# Editing a minibinder against a WS6 bacterium aldolase

A tryptophan on one of the target's helices marks this binding site, with a tyrosine and a phenylalanine about a turn further along and strands bearing hydrophobic side chains beside them. The target is 2,4-dihydroxyhept-2-ene-1,7-dioic acid aldolase from candidate division WS6 bacterium GW2011_GWF2_39_15, possibly just one domain of it. Every structure and effect described here comes from prediction, and none from a binding experiment.

Target sequence: MNVNTYIKEFDKWSALKKSIEKRSVIPYFKEKDIWWINMGVNIGYEEDGKGEEFKRPVLILKKLGKYSFLGIPLSTKIKERIGYLKLYFKGEIVSAIISQMRIYSTKRILRKMGRIDNNQFDRIKGDIWKMYFCPPNITKGVKGY

Starting binder sequence: SKERLEEVKKELKEELKAKGLTDEQVEQALKSFDYIAENYMPNFGPPEHLKEFVLVMIEWKFGPNQ

Structure prediction before any mutation:
């Protein structure tokens, strides 16, 4: 094996998933919260979790009944592209990747990092509306990527 | 499945009408449902989750707390 090549730890994640599936105690969480969750490893350039817990911060958009929530992954990588929004949190600018918004099981929830303010939450809701309900405008040029 | 997606879309239409949306608002939501299913379906998994998302967005946009 070439030890200098990044290798996604799919087998370790698969083992952890079995443990996550058995969880029955879910912390109390609210909309606008940011929590570490077990994100896992995904395909290609989709956001992966990091460390032994395969964890990533996620913004809680909406609780969907008892067992699910709608969430947006966060990243320290700042990009000027559609689907990447700047979010101010704990004195830092991070990306909220609304193009990778997902419904997650509440069993993935780990530890709370904090909350965002109403102004930022309202802005993010508006941008989600634009992205999903207002299809991209094709103006003069080609909208690729 | 495609059959299940159409069943869920019909359910969404009836739920939106029950909320008192105008015909134009209902048509916009159904067009968005189709657009999201075509372009972002992996984000949501089963069609029922897409319906839940659309209903959330409609409530945020047109609900009594506008």
């Amino acid at each position: 094996m070439n030890v200098n090549t990044y290798i996604k730890e799919f087998d370790k994640w698969s083992a952890l998933k079995k443990s996550i599936e058995k969880r029955s105690v879910i912390p109390y969480f609210k909309e606008k919260d940011i929590w570490w969750i077990n994100m896992g490893v995904n395909i290609g350039y989709e956001e992966d979790g990091k460390g032994e817990e395969f964890k990533r911060p996620v913004l809680i958009l909406k609780k969907l009944g008892k067992y699910s929530f709608l969430g947006i992954p966060l990243s320290t990588k700042i990009k000027e592209r559609i689907g990447y929004l700047k979010l101010y949190f704990k004195g830092e600018i991070v990306s909220a990747i609304i193009s990778q918004m997902r419904i997650y099981s509440t069993k993935r929830i780990l530890r709370k990092m904090g909350r965002i303010d109403n102004n930022q939450f309202d802005r993010i809701k508006g941008d989600i509306w634009k992205m999903y309900f207002c299809p991209p405008n094709i103006t003069k040029g080609v909208k690729g990527y | 499945s495609k059959e299940r997606l159409e069943e869920v879309k019909k359910e969404l239409k009836e739920e939106l009408k029950a909320k008192g949306l105008t015909d134009e608002q209902v048509e916009q939501a159904l067009k968005s449902f189709d657009y999201i299913a075509e372009n972002y379906m992996p984000n949501f998994g089963p069609p029922e989750h897409l319906k839940e998302f659309v209903l959330v967005m409609i409530e945020w946009k047109f609900g009594p707390n506008q």

The 66-residue binder meets the target through its second and third helices. Each variant edits the running best, initially the starting design, and is compared with it.

## Ile36→Leu and Lys61→Glu

The binder's Ile36, in helix 2, rests against the target's Tyr132, and its Lys61, in helix 3, against the target's Trp129. Replacing them with leucine and glutamate is predicted to diminish binding, so neither edit is kept.

Both new residues retain their partners, but the binder's Phe53 loses the target's Phe133 and its Ile58 loses Trp129. Looser packing may be the cause, though this variant cannot separate the edits.

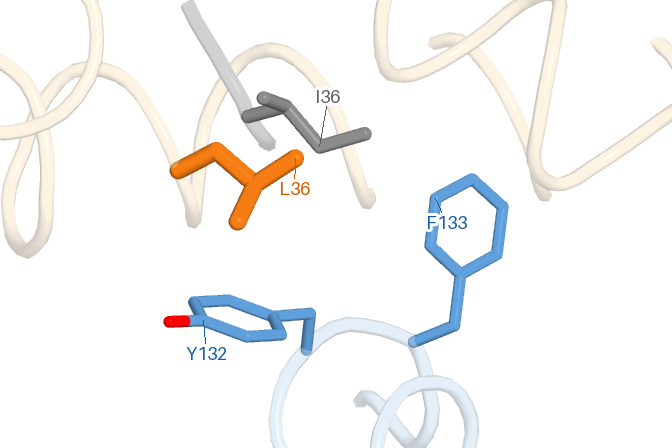
Ile36→Leu near the target's Tyr132 and Phe133, with the old side chain in gray, the new one in orange and target residues in blue. Only one of the repeated predictions is pictured each time, with dashes for its possible hydrogen bonds; the text counts only contacts that most of the models share.

## Leu21→Tyr

Leu21 lies in a binder loop and has no lasting contact with the target. With tyrosine here, the predicted effect is positive, and this variant becomes the running best.

Tyr21 makes no lasting contact either, so the interface does not explain the gain. An effect on the binder's own fold is one possibility.

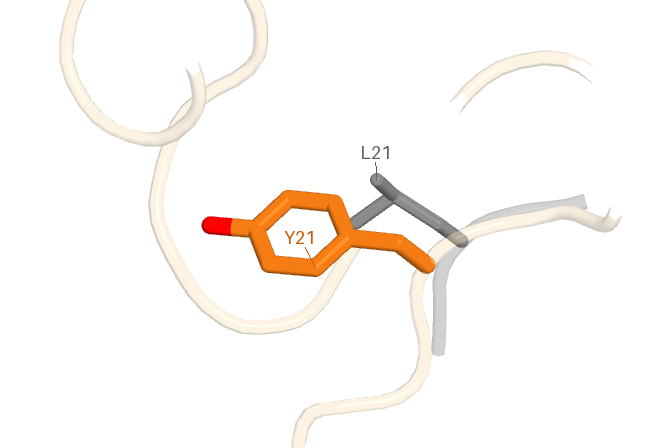
Leu21→Tyr, with no target residue near enough to draw.

## Tyr35→Ile and Asn43→Tyr

In helix 2, the binder's Tyr35 lies against the target's Tyr132 and Pro135, while its Asn43 hydrogen-bonds to the target backbone at Ser99 and Met101. The pair of edits is predicted to diminish binding sharply and is discarded.

Ile35 holds only Pro135, Tyr43 merely grazes the former hydrogen-bond partners, and the binder's Phe53 leaves the target's Phe133. Lost aromatic packing, lost hydrogen bonds or both could be responsible.

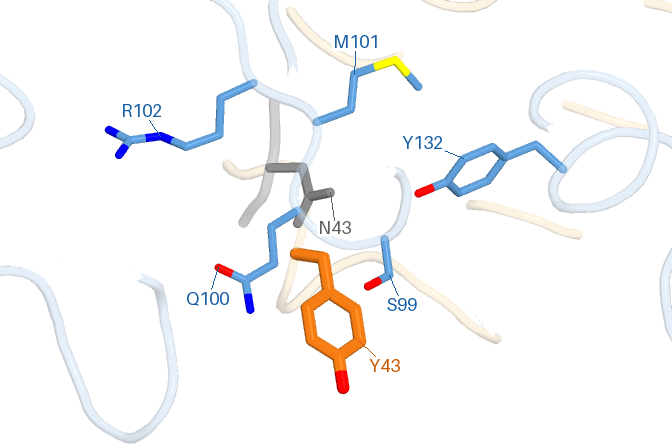
Asn43→Tyr beside the target's Ser99, Gln100, Met101, Arg102 and Tyr132.

## Glu52→Leu

The binder's Glu52, in helix 3, only brushes the target's Leu64 and Ile103. Leucine leaves predicted binding about the same and is not adopted.

Leu52 finds no steady partner, although the binder's Gln28 gains a hydrogen bond to the target's Phe133 backbone. Position 52 seems too peripheral for a hydrophobic side chain to help.

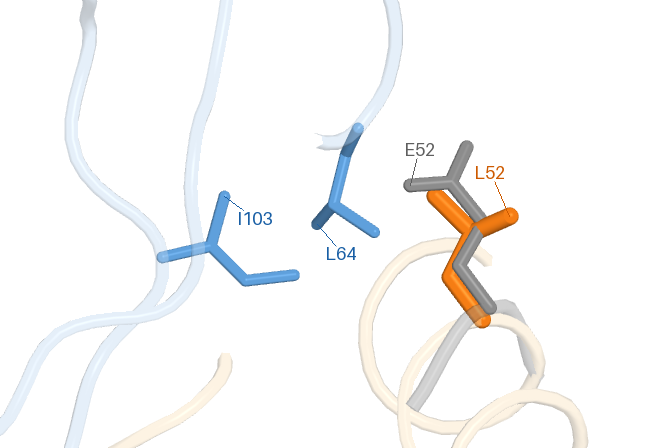
Glu52→Leu near the target's Leu64 and Ile103.

## Ser32→Met

Ser32, a small residue in the binder's helix 2, sits against the target's Phe133. The predicted effect of methionine is strongly negative, and serine stays.

Met32 reaches the target's Trp129 as well as Phe133. Elsewhere, the binder's Phe44 gains Tyr132 and its Glu59 forms a salt bridge with the target's Lys62. However, the binder's Gln28 loses Trp129, its Phe53 loses Phe133, and its Asn43 loses the bond to Met101. The extra bulk probably wedges a close-fitting interface out of place.

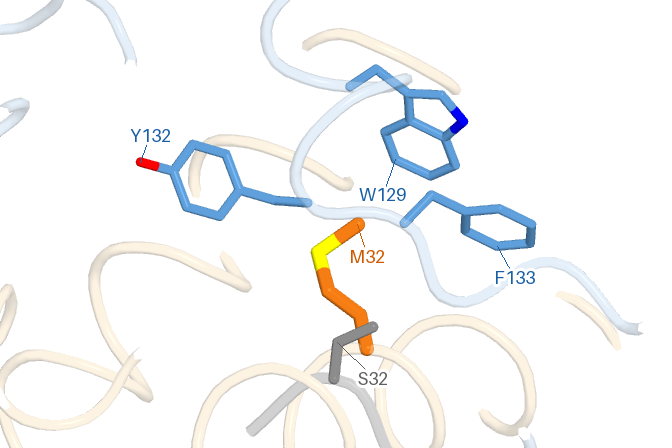
Ser32→Met with the target's Trp129, Tyr132 and Phe133.

## Met57→Leu

From helix 3, the binder's Met57 nestles among the target's Ile128, Trp129 and Phe133. Leucine is predicted to diminish binding and is not carried forward.

The binder shifts on the target, and Leu57 meets Tyr132 and Phe133 instead. Some contacts form, including the salt bridge from the binder's Glu59, but its Phe53 and Val54 both lose Phe133. Methionine's long, flexible chain likely fits a space that branched leucine cannot fill in the same way.

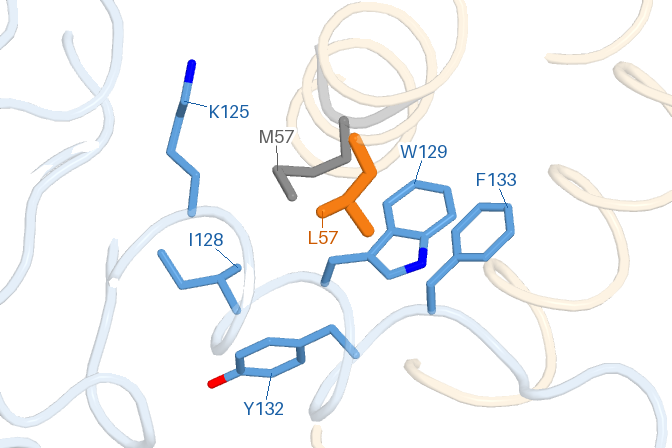
Met57→Leu among the target's Lys125, Ile128, Trp129, Tyr132 and Phe133.

## His49→Asp and Val54→Ile

Also in helix 3, the binder's His49 touches the target's Ile103 and its Val54 touches Phe133. Together, these edits have a roughly neutral predicted effect, and the running best is unchanged.

Asp49 and Ile54 keep the same partners, and the binder's Ser32 adds a hydrogen bond to the target's Tyr132 backbone. Both edits may be tolerated, or their effects may cancel.

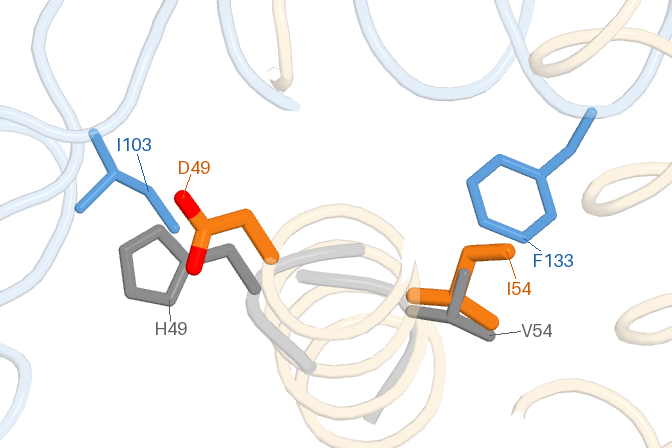
His49→Asp and Val54→Ile with the target's Ile103 and Phe133.

## Asn43→Asp and Ile58→Val

The binder's Asn43 bonds to the target backbone at Ser99 and Met101, and its Ile58, in helix 3, leans on the target's Trp129 and Phe133. The predicted effect of these edits is negative, so both are dropped.

Asp43 has no steady contact, and Val58 scarcely reaches the two rings. Among other rearrangements, the binder's Phe53 again leaves Phe133. Aspartate's carboxylate cannot donate a hydrogen bond as an amide can, and valine is a carbon shorter than isoleucine, so either edit could contribute.

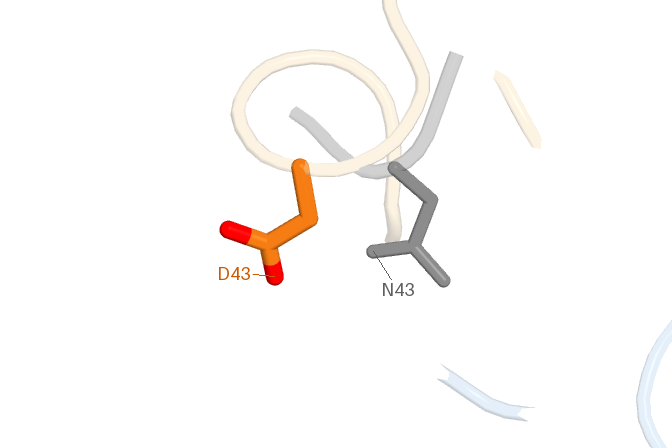
Asn43→Asp, with the old binder laid onto the new pose and no target residue close enough to draw.

## Phe53→Leu

The binder's Phe53, in helix 3, spans the target's Leu70, Met101, Ile128, Tyr132 and Phe133. Leucine is predicted to diminish binding, and phenylalanine remains.

Leu53 retains only Leu70 and Met101. The binder's Met57 picks up Tyr132, while its Trp60 loses the target's Lys62. The larger ring appears necessary to bridge the target's strand and helix.

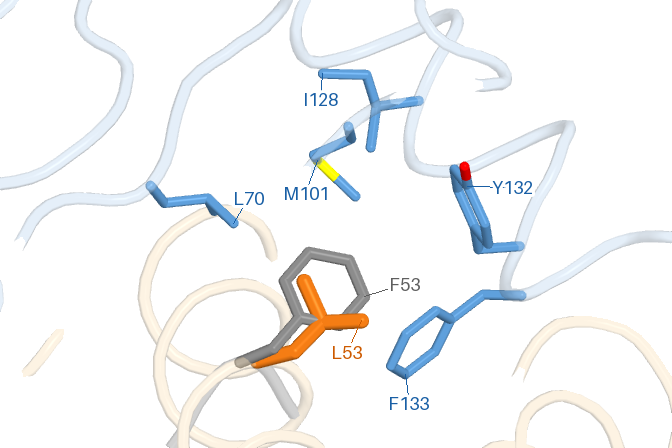
Phe53→Leu among the target's Leu70, Met101, Ile128, Tyr132 and Phe133.

## Glu52→Asp

This edit shortens the binder's Glu52, which is in faint contact with the target's Leu64 and Ile103. Predicted binding hardly moves, and the edit is set aside.

Asp52 just skims Leu64. As with leucine, little seems to depend on this side chain.

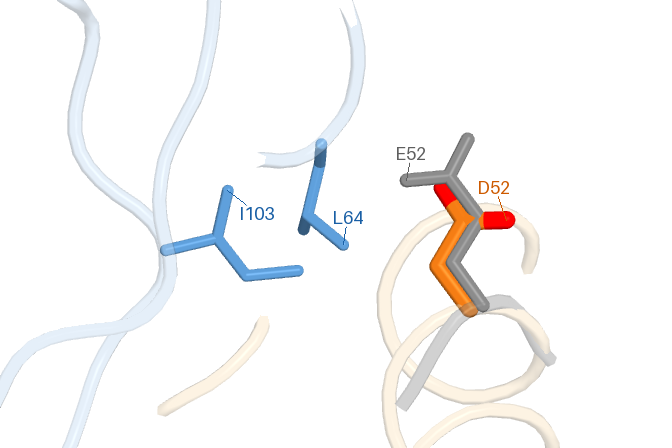
Glu52→Asp near the target's Leu64 and Ile103.

## Gln28→Ile

The binder's Gln28, in helix 2, lies against the target's Trp129. Isoleucine makes no appreciable difference to predicted binding and is not kept.

Ile28 holds Trp129 and also reaches the target's Val142 and Tyr145. The contacts do not reveal why this wider reach brings no benefit.

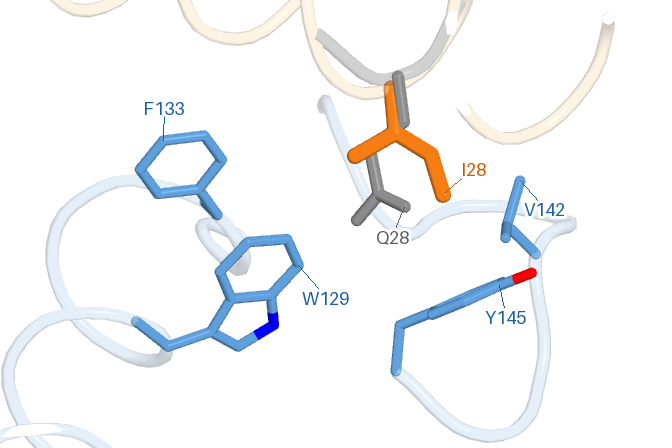
Gln28→Ile with the target's Trp129, Phe133, Val142 and Tyr145.

## Lys61→Glu

The binder's Lys61, resting on the target's Trp129, now changes on its own. Glutamate is predicted to diminish binding, so lysine stays.

Glu61 still touches Trp129, and contacts alone do not explain the loss. Lysine's long chain and positive charge plausibly suit an electron-rich indole ring better than a carboxylate does. This edit could also account for the earlier result with Ile36→Leu.

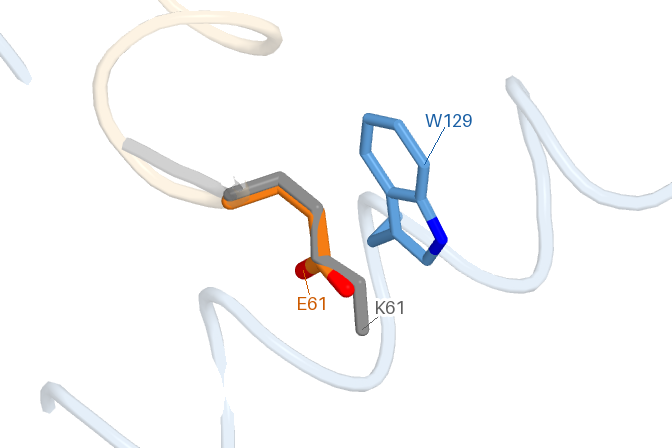
Lys61→Glu beside the target's Trp129.

## Val56→Trp

The binder's Val56, in helix 3, touches only the target's Lys62. Tryptophan is predicted to boost binding, and the variant takes over as the running best.

Trp56 extends across the target's Leu61, Lys62 and Lys125. The broad ring probably covers surface that valine cannot reach, including the hydrocarbon stems of the lysines.

The binder's Asn43 now also meets the target's Arg102 and forms a backbone-to-backbone hydrogen bond with Ile103, though it lets go of Ser99. The binder's Phe44 gains the target's Leu70, while its Tyr40 loses Met131 and its Phe53 loses Tyr132.

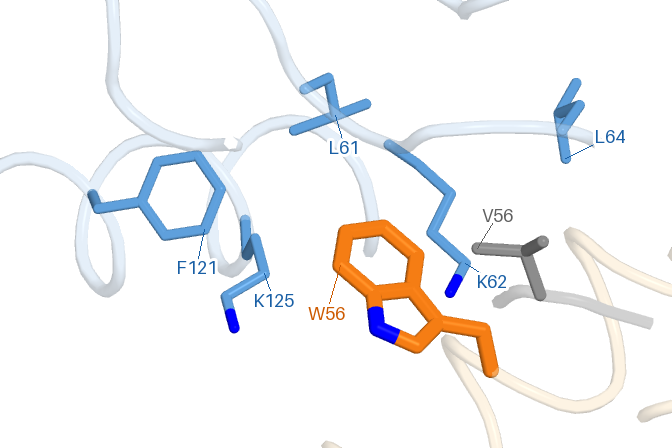
Val56→Trp with the target's Leu61, Lys62, Leu64, Phe121 and Lys125.

## Ser32→Ile

The binder's Ser32, against the target's Phe133, is swapped for a branched hydrophobic residue. Predicted binding falls steeply, and the edit is discarded.

Ile32 still touches Phe133, and the binder's Trp56 gains the target's Phe121. Along helix 2, however, the binder's Gln28 loses Trp129, and its Tyr35 and Ile36 both lose Tyr132. As with methionine, added bulk seems to push this helix off its seat.

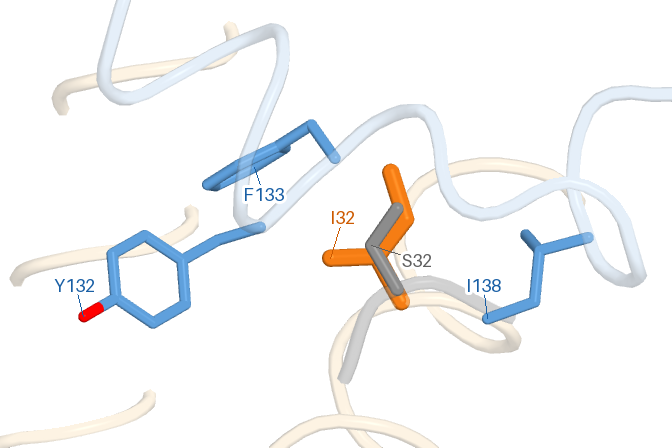
Ser32→Ile near the target's Tyr132, Phe133 and Ile138.

## Tyr40→Asn

The binder's Tyr40, in helix 2, contacts the target's Tyr132. With asparagine the predicted effect is negligible, so the running best stands.

Asn40 keeps that contact, and the binder's Trp56 reaches the target's Phe121. An aromatic ring appears dispensable at position 40.

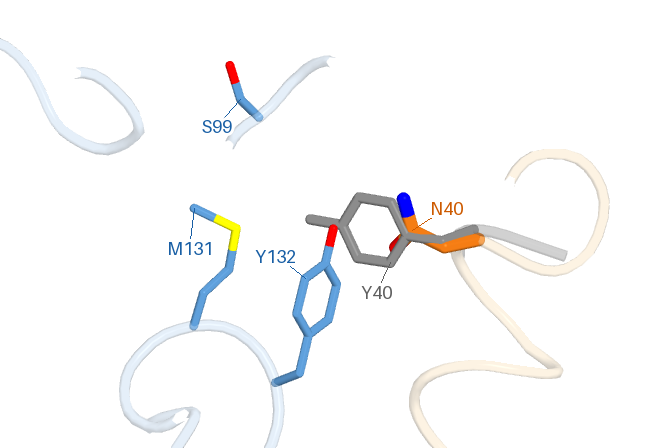
Tyr40→Asn with the target's Ser99, Met131 and Tyr132.

## Asn43→Gln

The binder's Asn43 now bonds to the target backbone at Met101 and Ile103 and lies against Arg102. Glutamine is predicted to leave binding essentially unchanged and is not adopted.

Gln43 preserves all these interactions, and the binder's Trp56 again meets the target's Phe121. Keeping the amide may be what matters, since the variants with tyrosine or aspartate lose their hydrogen bonds here, although each carries a second edit.

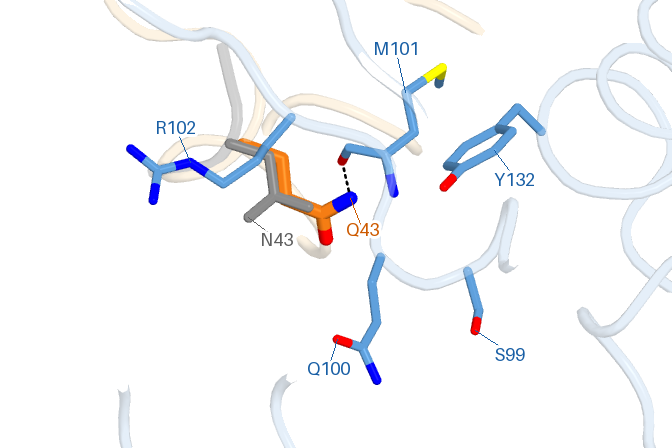
Asn43→Gln beside the target's Ser99, Gln100, Met101, Arg102 and Tyr132.

## Lys31→Ser

The binder's Lys31, in helix 2, makes glancing contact with the target's Ile138. Serine has little predicted effect, and lysine is retained.

Ser31 touches Ile138 just as lightly, suggesting that this edge position contributes little. The contact between the binder's Trp56 and the target's Phe121 appears here too.

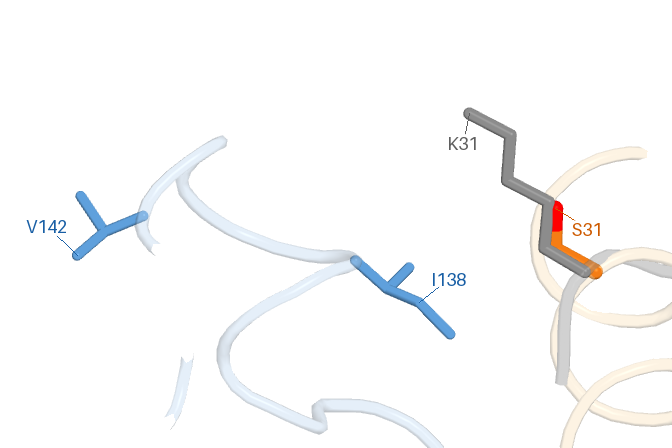
Lys31→Ser near the target's Ile138 and Val142.

## Ser32→Phe and Glu52→Met

The binder's Ser32 sits against the target's Phe133, and in the running best its Glu52 rests on Leu64. This combination is predicted to diminish binding greatly, and neither edit is kept.

Met52 stays on Leu64. Phe32 reaches Trp129 and Phe133, but the binder's Gln28 loses Trp129 and its Tyr35 loses Tyr132. The resemblance to the other enlargements of Ser32 makes crowding the likely cause, though Met52 is not tested alone.

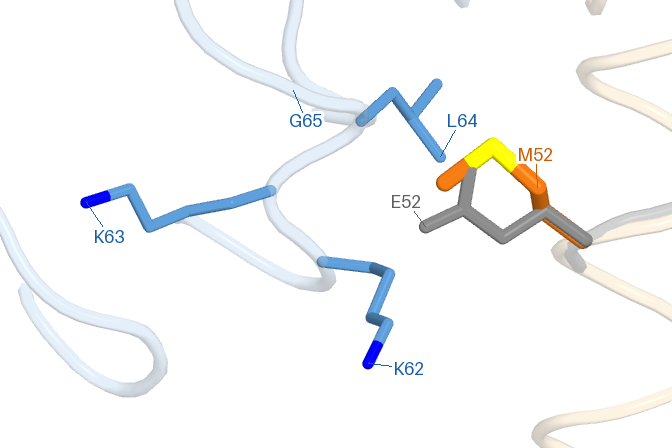
Glu52→Met with the target's Lys62, Lys63, Leu64 and Gly65.

## His49→Phe and Val54→Ile

The binder's His49 now touches the target's Leu64 and Ile103, and its Val54 touches Phe133. The predicted effect of this pair is positive, and both edits enter the running best.

Phe49 keeps histidine's partners and adds the target's Gly65 and Ser68, while Ile54 stays on Phe133. The binder's Trp56 gains Phe121, and its Trp60 loses Trp129. A nonpolar ring plausibly suits the patch around Leu64 and Ile103. Ile54 brings no net gain alongside Asp49, which hints at a role for Phe49, but neither edit is isolated.

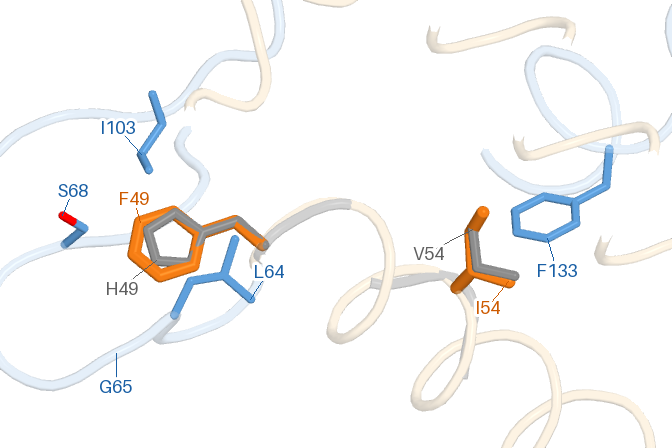
His49→Phe and Val54→Ile with the target's Leu64, Gly65, Ser68, Ile103 and Phe133.

## The overall best design

The best design carries Leu21→Tyr, His49→Phe, Val54→Ile and Val56→Trp. Its interface is modelled with confidence, and it is predicted to bind far better than the starting design.

Final binder sequence: SKERLEEVKKELKEELKAKGYTDEQVEQALKSFDYIAENYMPNFGPPEFLKEFILWMIEWKFGPNQ

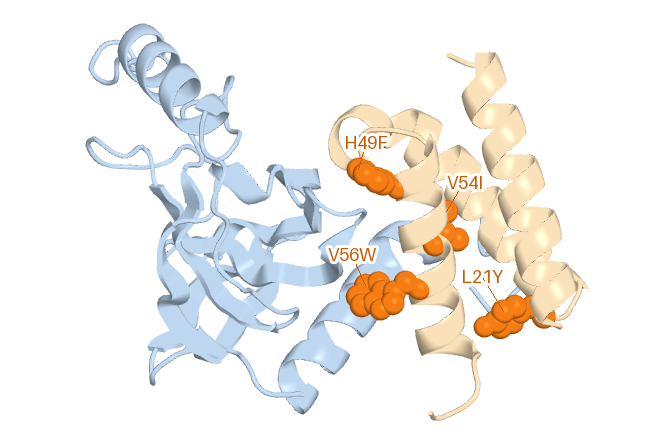
The whole final complex, with the target in pale blue, the binder in pale orange and the side chains that differ from the start as orange spheres.

## What this target wants from a binder

The predictions favor close hydrophobic packing around the target's Trp129, Tyr132 and Phe133. Binder helix 3 supplies much of it, with an aromatic ring at 53, flexible methionine at 57 and lysine at 61 against Trp129. Beside this core, they favor tryptophan at 56, covering the target's Leu61, Lys62, Phe121 and Lys125. Phenylalanine at 49 and isoleucine at 54 are favored as a pair, and tyrosine at 21 for reasons the contacts do not show.

On binder helix 2, the predictions favor a small residue at 32 and, less certainly, an amide at 43 to bond with the target backbone. Tyr35 and Ile58 are worth retaining, though each is changed only alongside another edit. Binder positions 28, 31, 40 and 52 tolerate the single edits tried.

The main thing to avoid is bulk at 32, followed by leucine at 53 or 57 and glutamate at 61. Extra contacts are no guarantee of better predicted binding: a larger side chain is favored where it covers free surface, and disfavored where it appears to displace its neighbors.